# Designing a minibinder against acyl carrier protein

The target is an acyl carrier protein from Bacillota, a small, acidic protein that carries growing chains during fatty acid synthesis. The site is a mostly helical surface with adjoining loops, where hydrophobic side chains lie among aspartates and glutamates.

Target sequence: MDESKLLEIIAEFTTYGPEELKENMHFSDDLGIDSLDLAQIIMAVEDAYDVELDEEALDSIQTVGDAINMVKNNG

Starting binder: SMTFEEQLELLKARKEAVTSSLKNKREYRTREIREEGRREGWSEAEVQRRIARLHEHLASIHEMLMEAVAERYRRIIEAHRRANQ

The two are predicted to dock like this:
Amino acid sequence: MDESKLLEIIAEFTTYGPEELKENMHFSDDLGIDSLDLAQIIMAVEDAYDVELDEEALDSIQTVGDAINMVKNNG
Amino acid sequence: SMTFEEQLELLKARKEAVTSSLKNKREYRTREIREEGRREGWSEAEVQRRIARLHEHLASIHEMLMEAVAERYRRIIEAHRRANQ
Repeated sequence: MDESKLLEIIAEFTTYGPEELKENMHFSDDLGIDSLDLAQIIMAVEDAYDVELDEEALDSIQTVGDAINMVKNNG
Repeated sequence: SMTFEEQLELLKARKEAVTSSLKNKREYRTREIREEGRREGWSEAEVQRRIARLHEHLASIHEMLMEAVAERYRRIIEAHRRANQ
């Protein structure tokens, strides 16, 4: 699984480049990503990875690392 | 900094853009299911079950979107109320 596409998608909603994103960064507190942004990220990730992400897992996502793990588990 | 009215207009525009993307995704993924069904020889019942699961999944994303919009709207209203006290 290539994490670089996920990081590129997330970075589009921040002031950071994809290489600056660390797994421990929080979407809200560190990156300024709100729940509406996150909904858009989810749709973009599903299209990029051709997956359907589990809604229950989506409620638990707080960090970049959480997003990476979610995609690795295929939702 | 954006005015109250500008914030509401931006929220409406973002909601509309994401809703449109979701409609496009529904159409595209439905077409993919039908194409795969033809390739794999799935019965119409199997095709319809997969389409139903897709629609349920997209409905959950739509609900997430609507909750996010409602939350953002409440924050805009509350900030405006505080600024006018």

The 85-residue binder meets the site with two helices. On the target, L36, A39, I42 and M43 form a hydrophobic strip, with D34 and D37 at one end and E46, D47 and D50 at the other. All structures and effects described here come from a prediction model's assessment of the interface, not from measurement. Each trial mutates the binder and is compared with the running best, initially the starting design.

## Trial 1: A45E, H57R and E78R

Together, A45E, H57R and E78R are expected to hurt greatly. All lie on helix 2, where only H57 steadily contacts the target, hydrogen bonding to E46 and packing against E46 and E52. The model cannot place the mutant confidently. Losing the histidine is a plausible cause, but this trial does not isolate it.

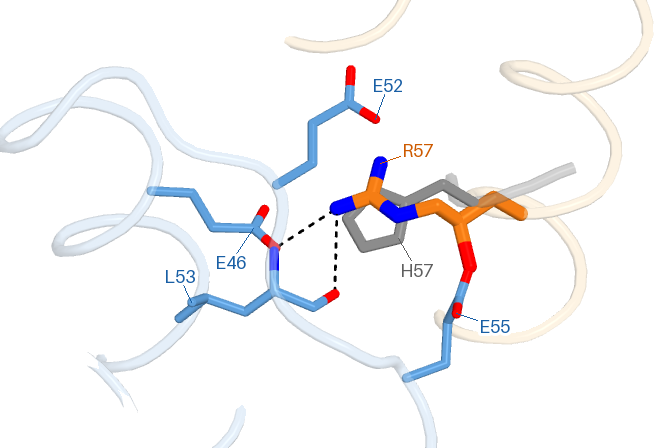
H57R near target E46, E52, L53 and E55, with the old side chain gray, the new one orange and target residues blue. Each close-up shows one of several predicted models, with close polar atoms joined by dashes; the discussion ignores those that don't recur across predictions.

## Trial 2: R14K

With R14K on helix 1, predicted affinity falls. Lysine keeps arginine's packing against target L36 and its salt bridge to D37, but loses the hydrogen bond to Q40. Elsewhere, binder R29 lets go of the target's E46 backbone, and binder M64 leaves I42. Conserving charge does not guarantee conserving the surrounding fit.

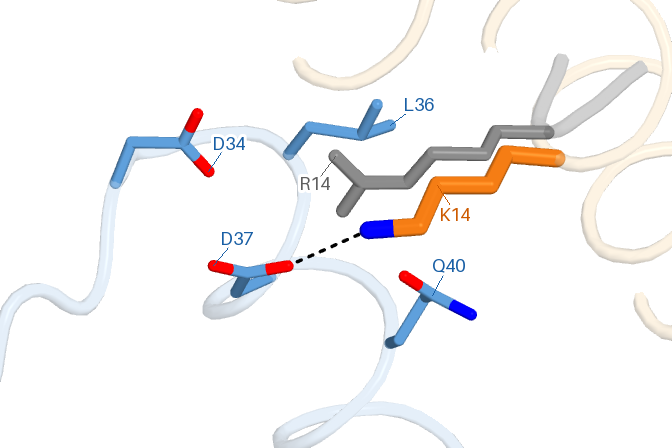
R14K beside target D34, L36, D37 and Q40.

## Trial 3: I61L

I61L, on helix 2, makes the design far more likely to bind, by the model. Isoleucine packs against target M43, whereas leucine only grazes I42 and E46, so direct contacts do not explain the gain. Leucine branches farther from the backbone and suits helices better, which may help the binder settle. I61L enters the running best.

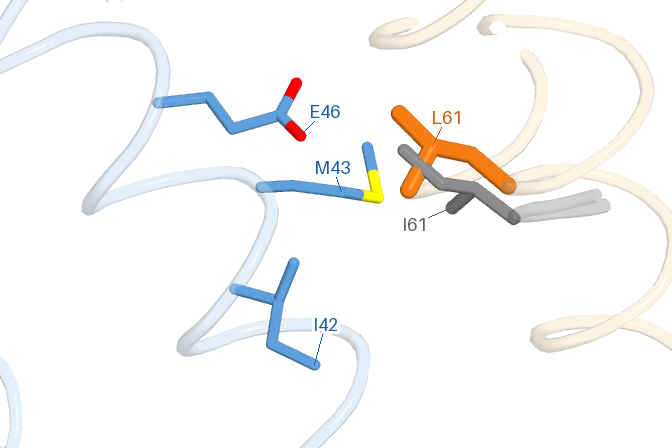
I61L near target I42, M43 and E46.

## Trial 4: L22F

L22F sends predicted affinity sharply down. The leucine on helix 1 rests against target M43, and with phenylalanine no reliable binding arrangement emerges. Both residues are hydrophobic, so the likely problem is shape: a rigid ring may not fit here.

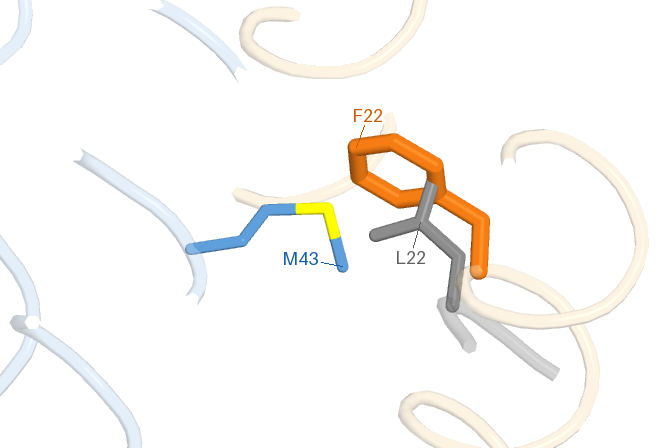
L22F next to target M43.

## Trial 5: A68L

The mutation A68L is expected to hurt badly. Alanine's methyl group on helix 2 sits against target S35 and L36, while the leucine variant has no confidently modelled complex. The backbones probably approach too closely to admit a larger side chain.

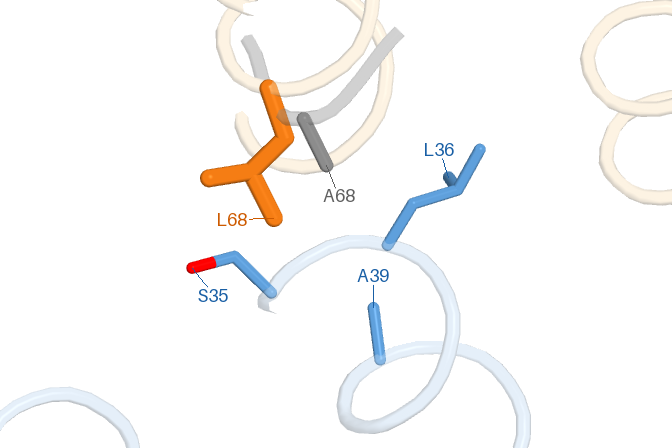
A68L facing target S35, L36 and A39.

## Trial 6: E32R

Predicted affinity rises with E32R. The glutamate on helix 1 places a negative charge near target D50, and arginine turns that likely repulsion into a salt bridge. Binder R29 also gains a hydrogen bond to the backbone of target V51. The running best now carries I61L and E32R.

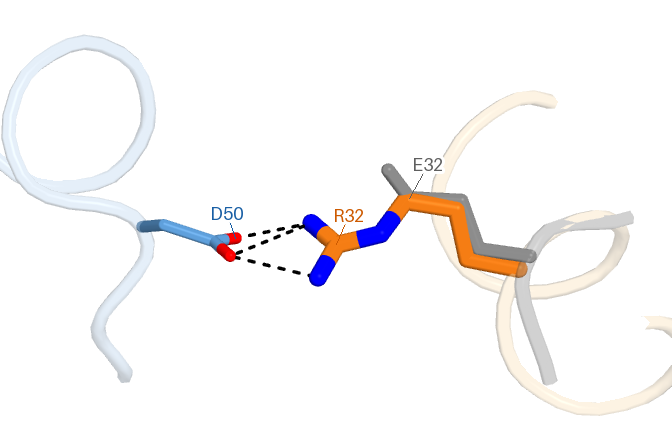
E32R beside target D50.

## Trial 7: R32H

R32H leaves the design less likely to bind, by the model. Histidine makes no steady target contact, so the bridge to D50 disappears, as does the one from binder R29 to target D47. Shorter and mostly neutral, histidine probably lacks the reach and charge this position favors.

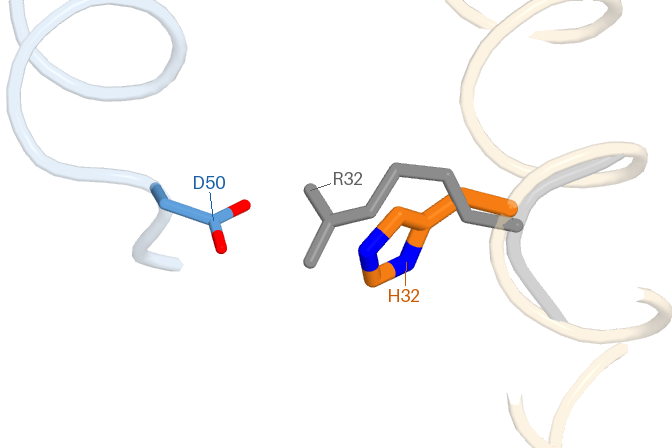
R32H near target D50.

## Trial 8: K25W

K25W is expected to hurt. On helix 1, lysine forms salt bridges with target E46 and D47. Tryptophan packs against both and against M43, but offers no positive charge. Binder R29 also loses its bridge to D47 and its hydrogen bonds to the E46 and V51 backbones. Added packing apparently cannot replace this polar network.

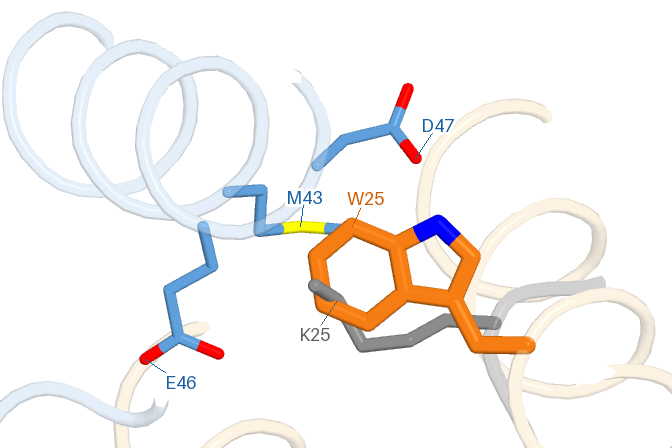
K25W against target M43, E46 and D47.

## Trial 9: R72M

Under R72M, predicted affinity falls. This helix 2 arginine pairs with target D34 and D37 while packing against L36. Methionine touches D34 and L36 but cannot form salt bridges. Binder R14 picks up D34, though it loses Q40, and other contacts shift too. The acidic pair seems to favor a positive partner at position 72.

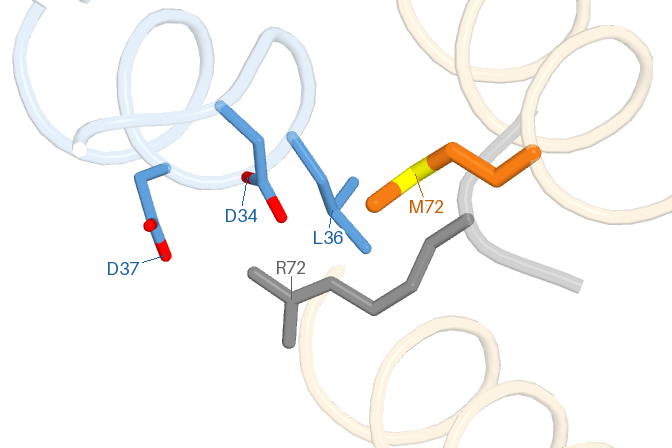
R72M among target D34, L36 and D37.

## Trial 10: R14Q

R14Q leaves predicted affinity about unchanged, and is not carried forward. Glutamine merely brushes target L36, giving up the bridge to D37 and the hydrogen bond to Q40. Those interactions therefore look dispensable in this design. The contacts at position 14 do not explain why lysine fares poorly in the earlier design while glutamine is tolerated here.

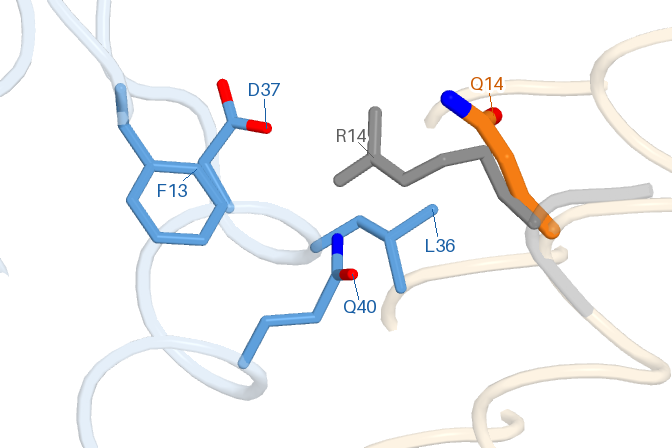
R14Q near target F13, L36, D37 and Q40.

## Trial 11: V18I, R34E and M64L

Combining V18I, R34E and M64L is expected to hurt. On helix 1, position 18 packs against target Q40 with either side chain, and binder position 34 has no steady target contact before or after. On helix 2, methionine's packing against target A39 and I42 gives way to leucine's faint contact with A39 and L58. Looser packing could be responsible, though the mutations are not tested separately.

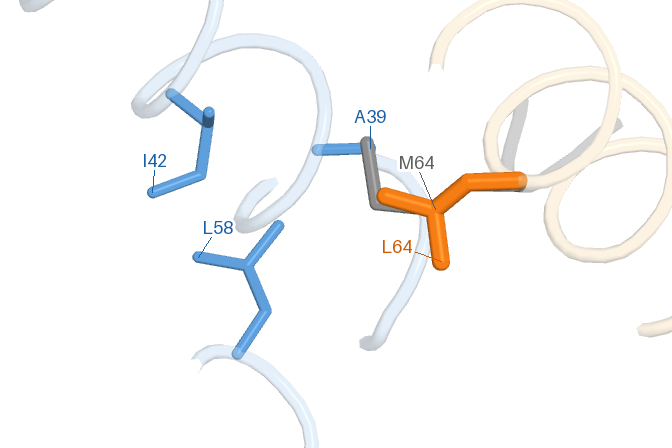
M64L near target A39, I42 and L58.

## Trial 12: H57K

With H57K, the design is much less likely to bind, by the model. Histidine's hydrogen bond to target E46 and packing against E46 and E52 are replaced by an uncertain placement of the whole binder. Lysine might seem well suited to glutamates, but the compact, polar ring may matter more than charge.

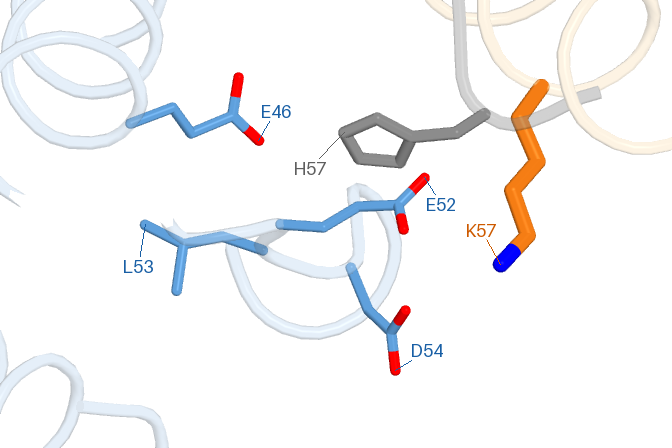
H57K near target E46, E52, L53 and D54.

## Trial 13: K25R, E71Y and R72K

Predicted affinity drops steeply when K25R, E71Y and R72K are combined. Arginine at 25 keeps the bridge to target D47 and gains contact with M43, including its backbone, but loses E46. Tyrosine at 71, on helix 2, gives up the hydrogen bond to target S35. Lysine at 72 retains target D34 but loses D37 and L36. Both ends of the interface are disturbed, and no single mutation can be blamed.

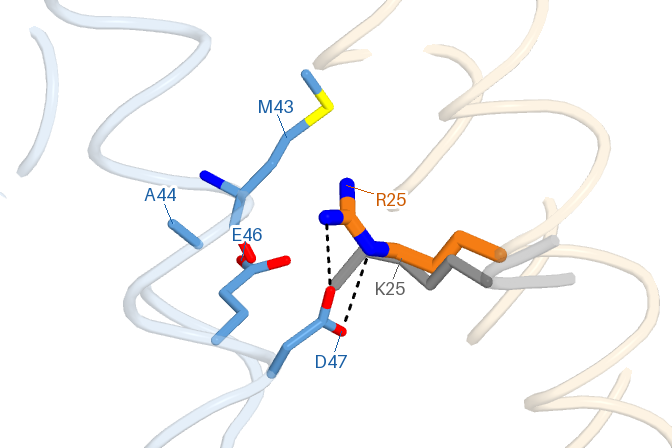
K25R beside target M43, A44, E46 and D47.

## Trial 14: L65Y

L65Y is expected to hurt. Leucine on helix 2 packs against target A39 and M43, and tyrosine extends that contact to L36 and Q40. However, binder R29 loses its bridge to target D47. The larger ring may shift the binder enough to offset its wider footprint.

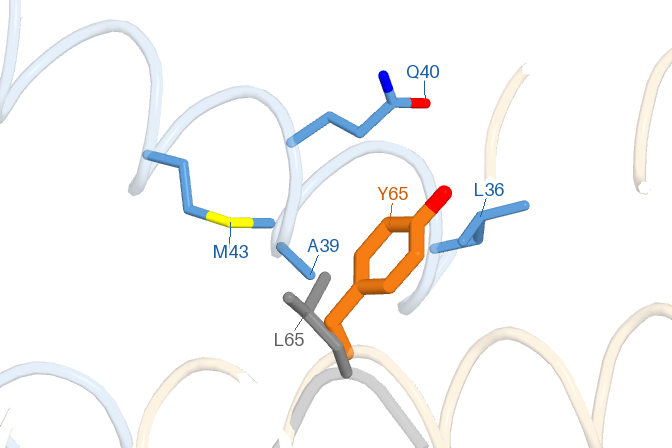
L65Y against target L36, A39, Q40 and M43.

## Trial 15: A68E

A68E causes a large fall in predicted affinity. Where alanine fits against target S35 and L36, glutamate leaves the model without a dependable complex. Its negative charge may be unwelcome, but the similar result with leucine points to size as the shared problem.

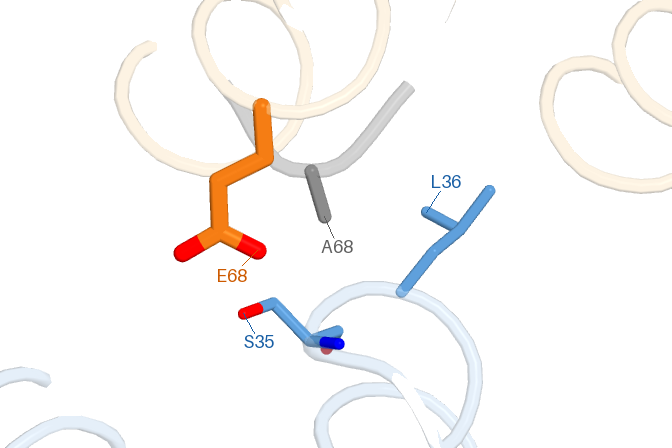
A68E facing target S35 and L36.

## Trial 16: H57F

By the model, H57F makes binding far less likely. Phenylalanine cannot supply histidine's hydrogen bond to target E46, and it packs against D54 and E55 instead of E46 and E52. Binder R29 loses its links to target E46, V51 and D47. Taken with H57K, this suggests that neither a ring nor a hydrogen bond donor is sufficient alone, and histidine offers both.

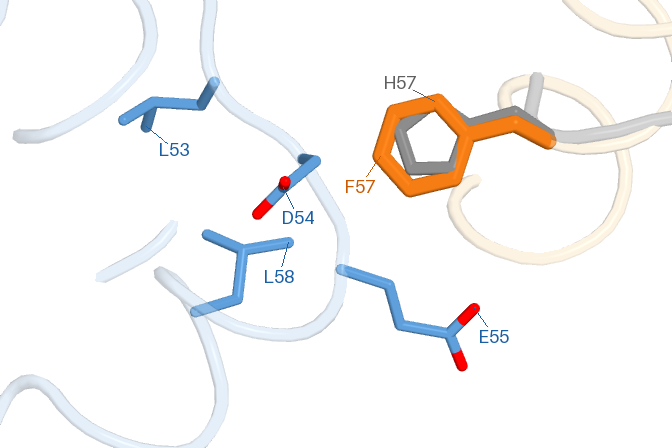
H57F near target L53, D54, E55 and L58, with the old binder laid onto the new pose.

## Trial 17: R14Q, L65Y and E71Q

R14Q, L65Y and E71Q together are expected to hurt severely. Glutamine at 14 only skims target L36 and Q40, tyrosine at 65 packs against L36 and M43 but leaves A39, and glutamine at 71 keeps the hydrogen bond to S35. Binder R29 again loses target D47. L65Y probably contributes, given its result alone, but the additional loss could come from E71Q or from the combination.

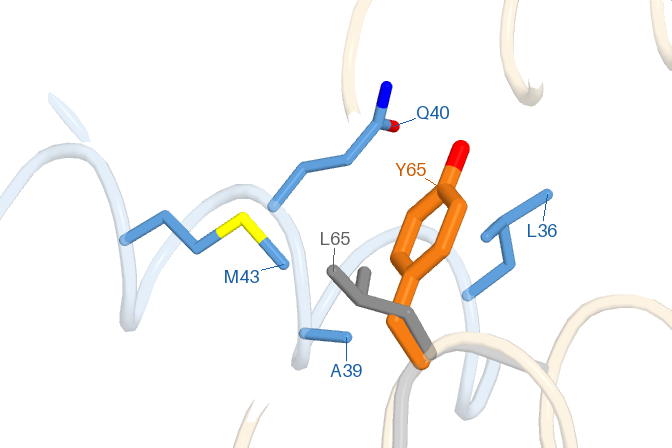
L65Y near target L36, A39, Q40 and M43.

## Trial 18: T19F, K23E and E67N

With T19F, K23E and E67N, predicted affinity rises. None of these positions, 19 and 23 on helix 1 or 67 on helix 2, steadily touches the target before or after. Binder K25 gains packing against target M43, while binder E63 comes near the like-charged target E55. These shifts do not clearly explain the gain, which may be indirect and cannot be credited to one mutation. All three join the running best.

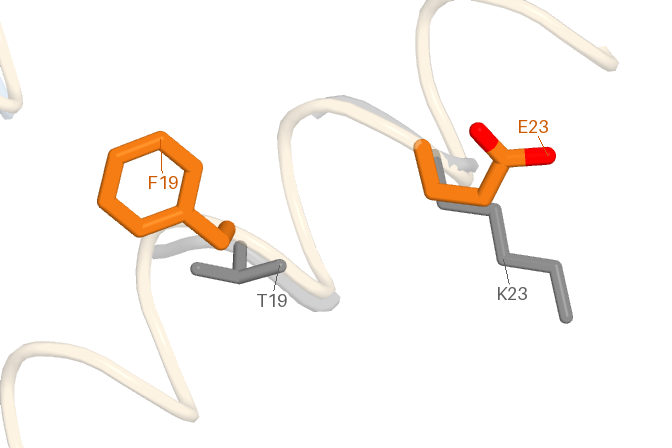
T19F and K23E, with no target residue close enough to be drawn.

## The overall best design

The best design carries T19F, K23E, E32R, I61L and E67N. Its interface is confidently modelled, and its predicted affinity is far above that of the start.

Final sequence: SMTFEEQLELLKARKEAVFSSLENKREYRTRRIREEGRREGWSEAEVQRRIARLHEHLASLHEMLMNAVAERYRRIIEAHRRANQ

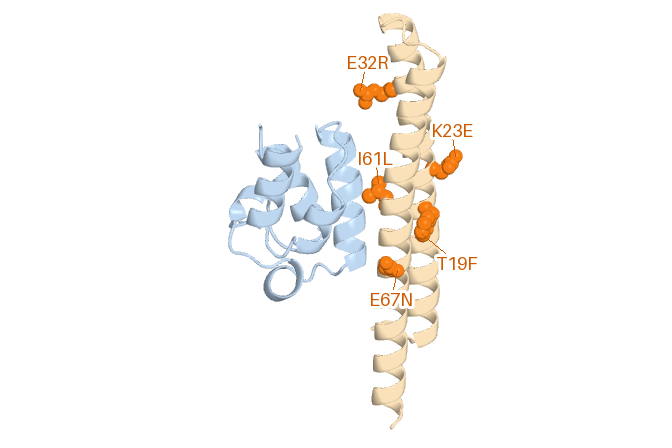
The whole final complex, with the target pale blue, the binder pale orange and side chains that differ from the start as orange spheres.

## What this target wants from a binder

Along the target's hydrophobic strip, the predictions favor a close fit over bulk: binder L22 and L65 against M43, and a small alanine at 68 against S35 and L36. Binder M64 covers target A39 and I42, although its role is not isolated. Leucine is strongly favored over isoleucine at 61, despite little direct contact.

At the acidic ends, the predictions favor long, positive side chains. Binder K25 meets target E46 and D47, R32 meets D50, and R72 meets D34 and D37. Binder R29 is never mutated, but its links to target D47 and the nearby backbone break in many of the poorer designs. Position 57 favors histidine against target E46 and E52, whereas position 14 tolerates neutral glutamine.

The predictions argue against large rings at binder positions 22, 25 and 65, larger side chains at 68, a negative charge facing target D50, loss of charge at 32 or 72, and replacing H57, even with a residue whose charge looks complementary.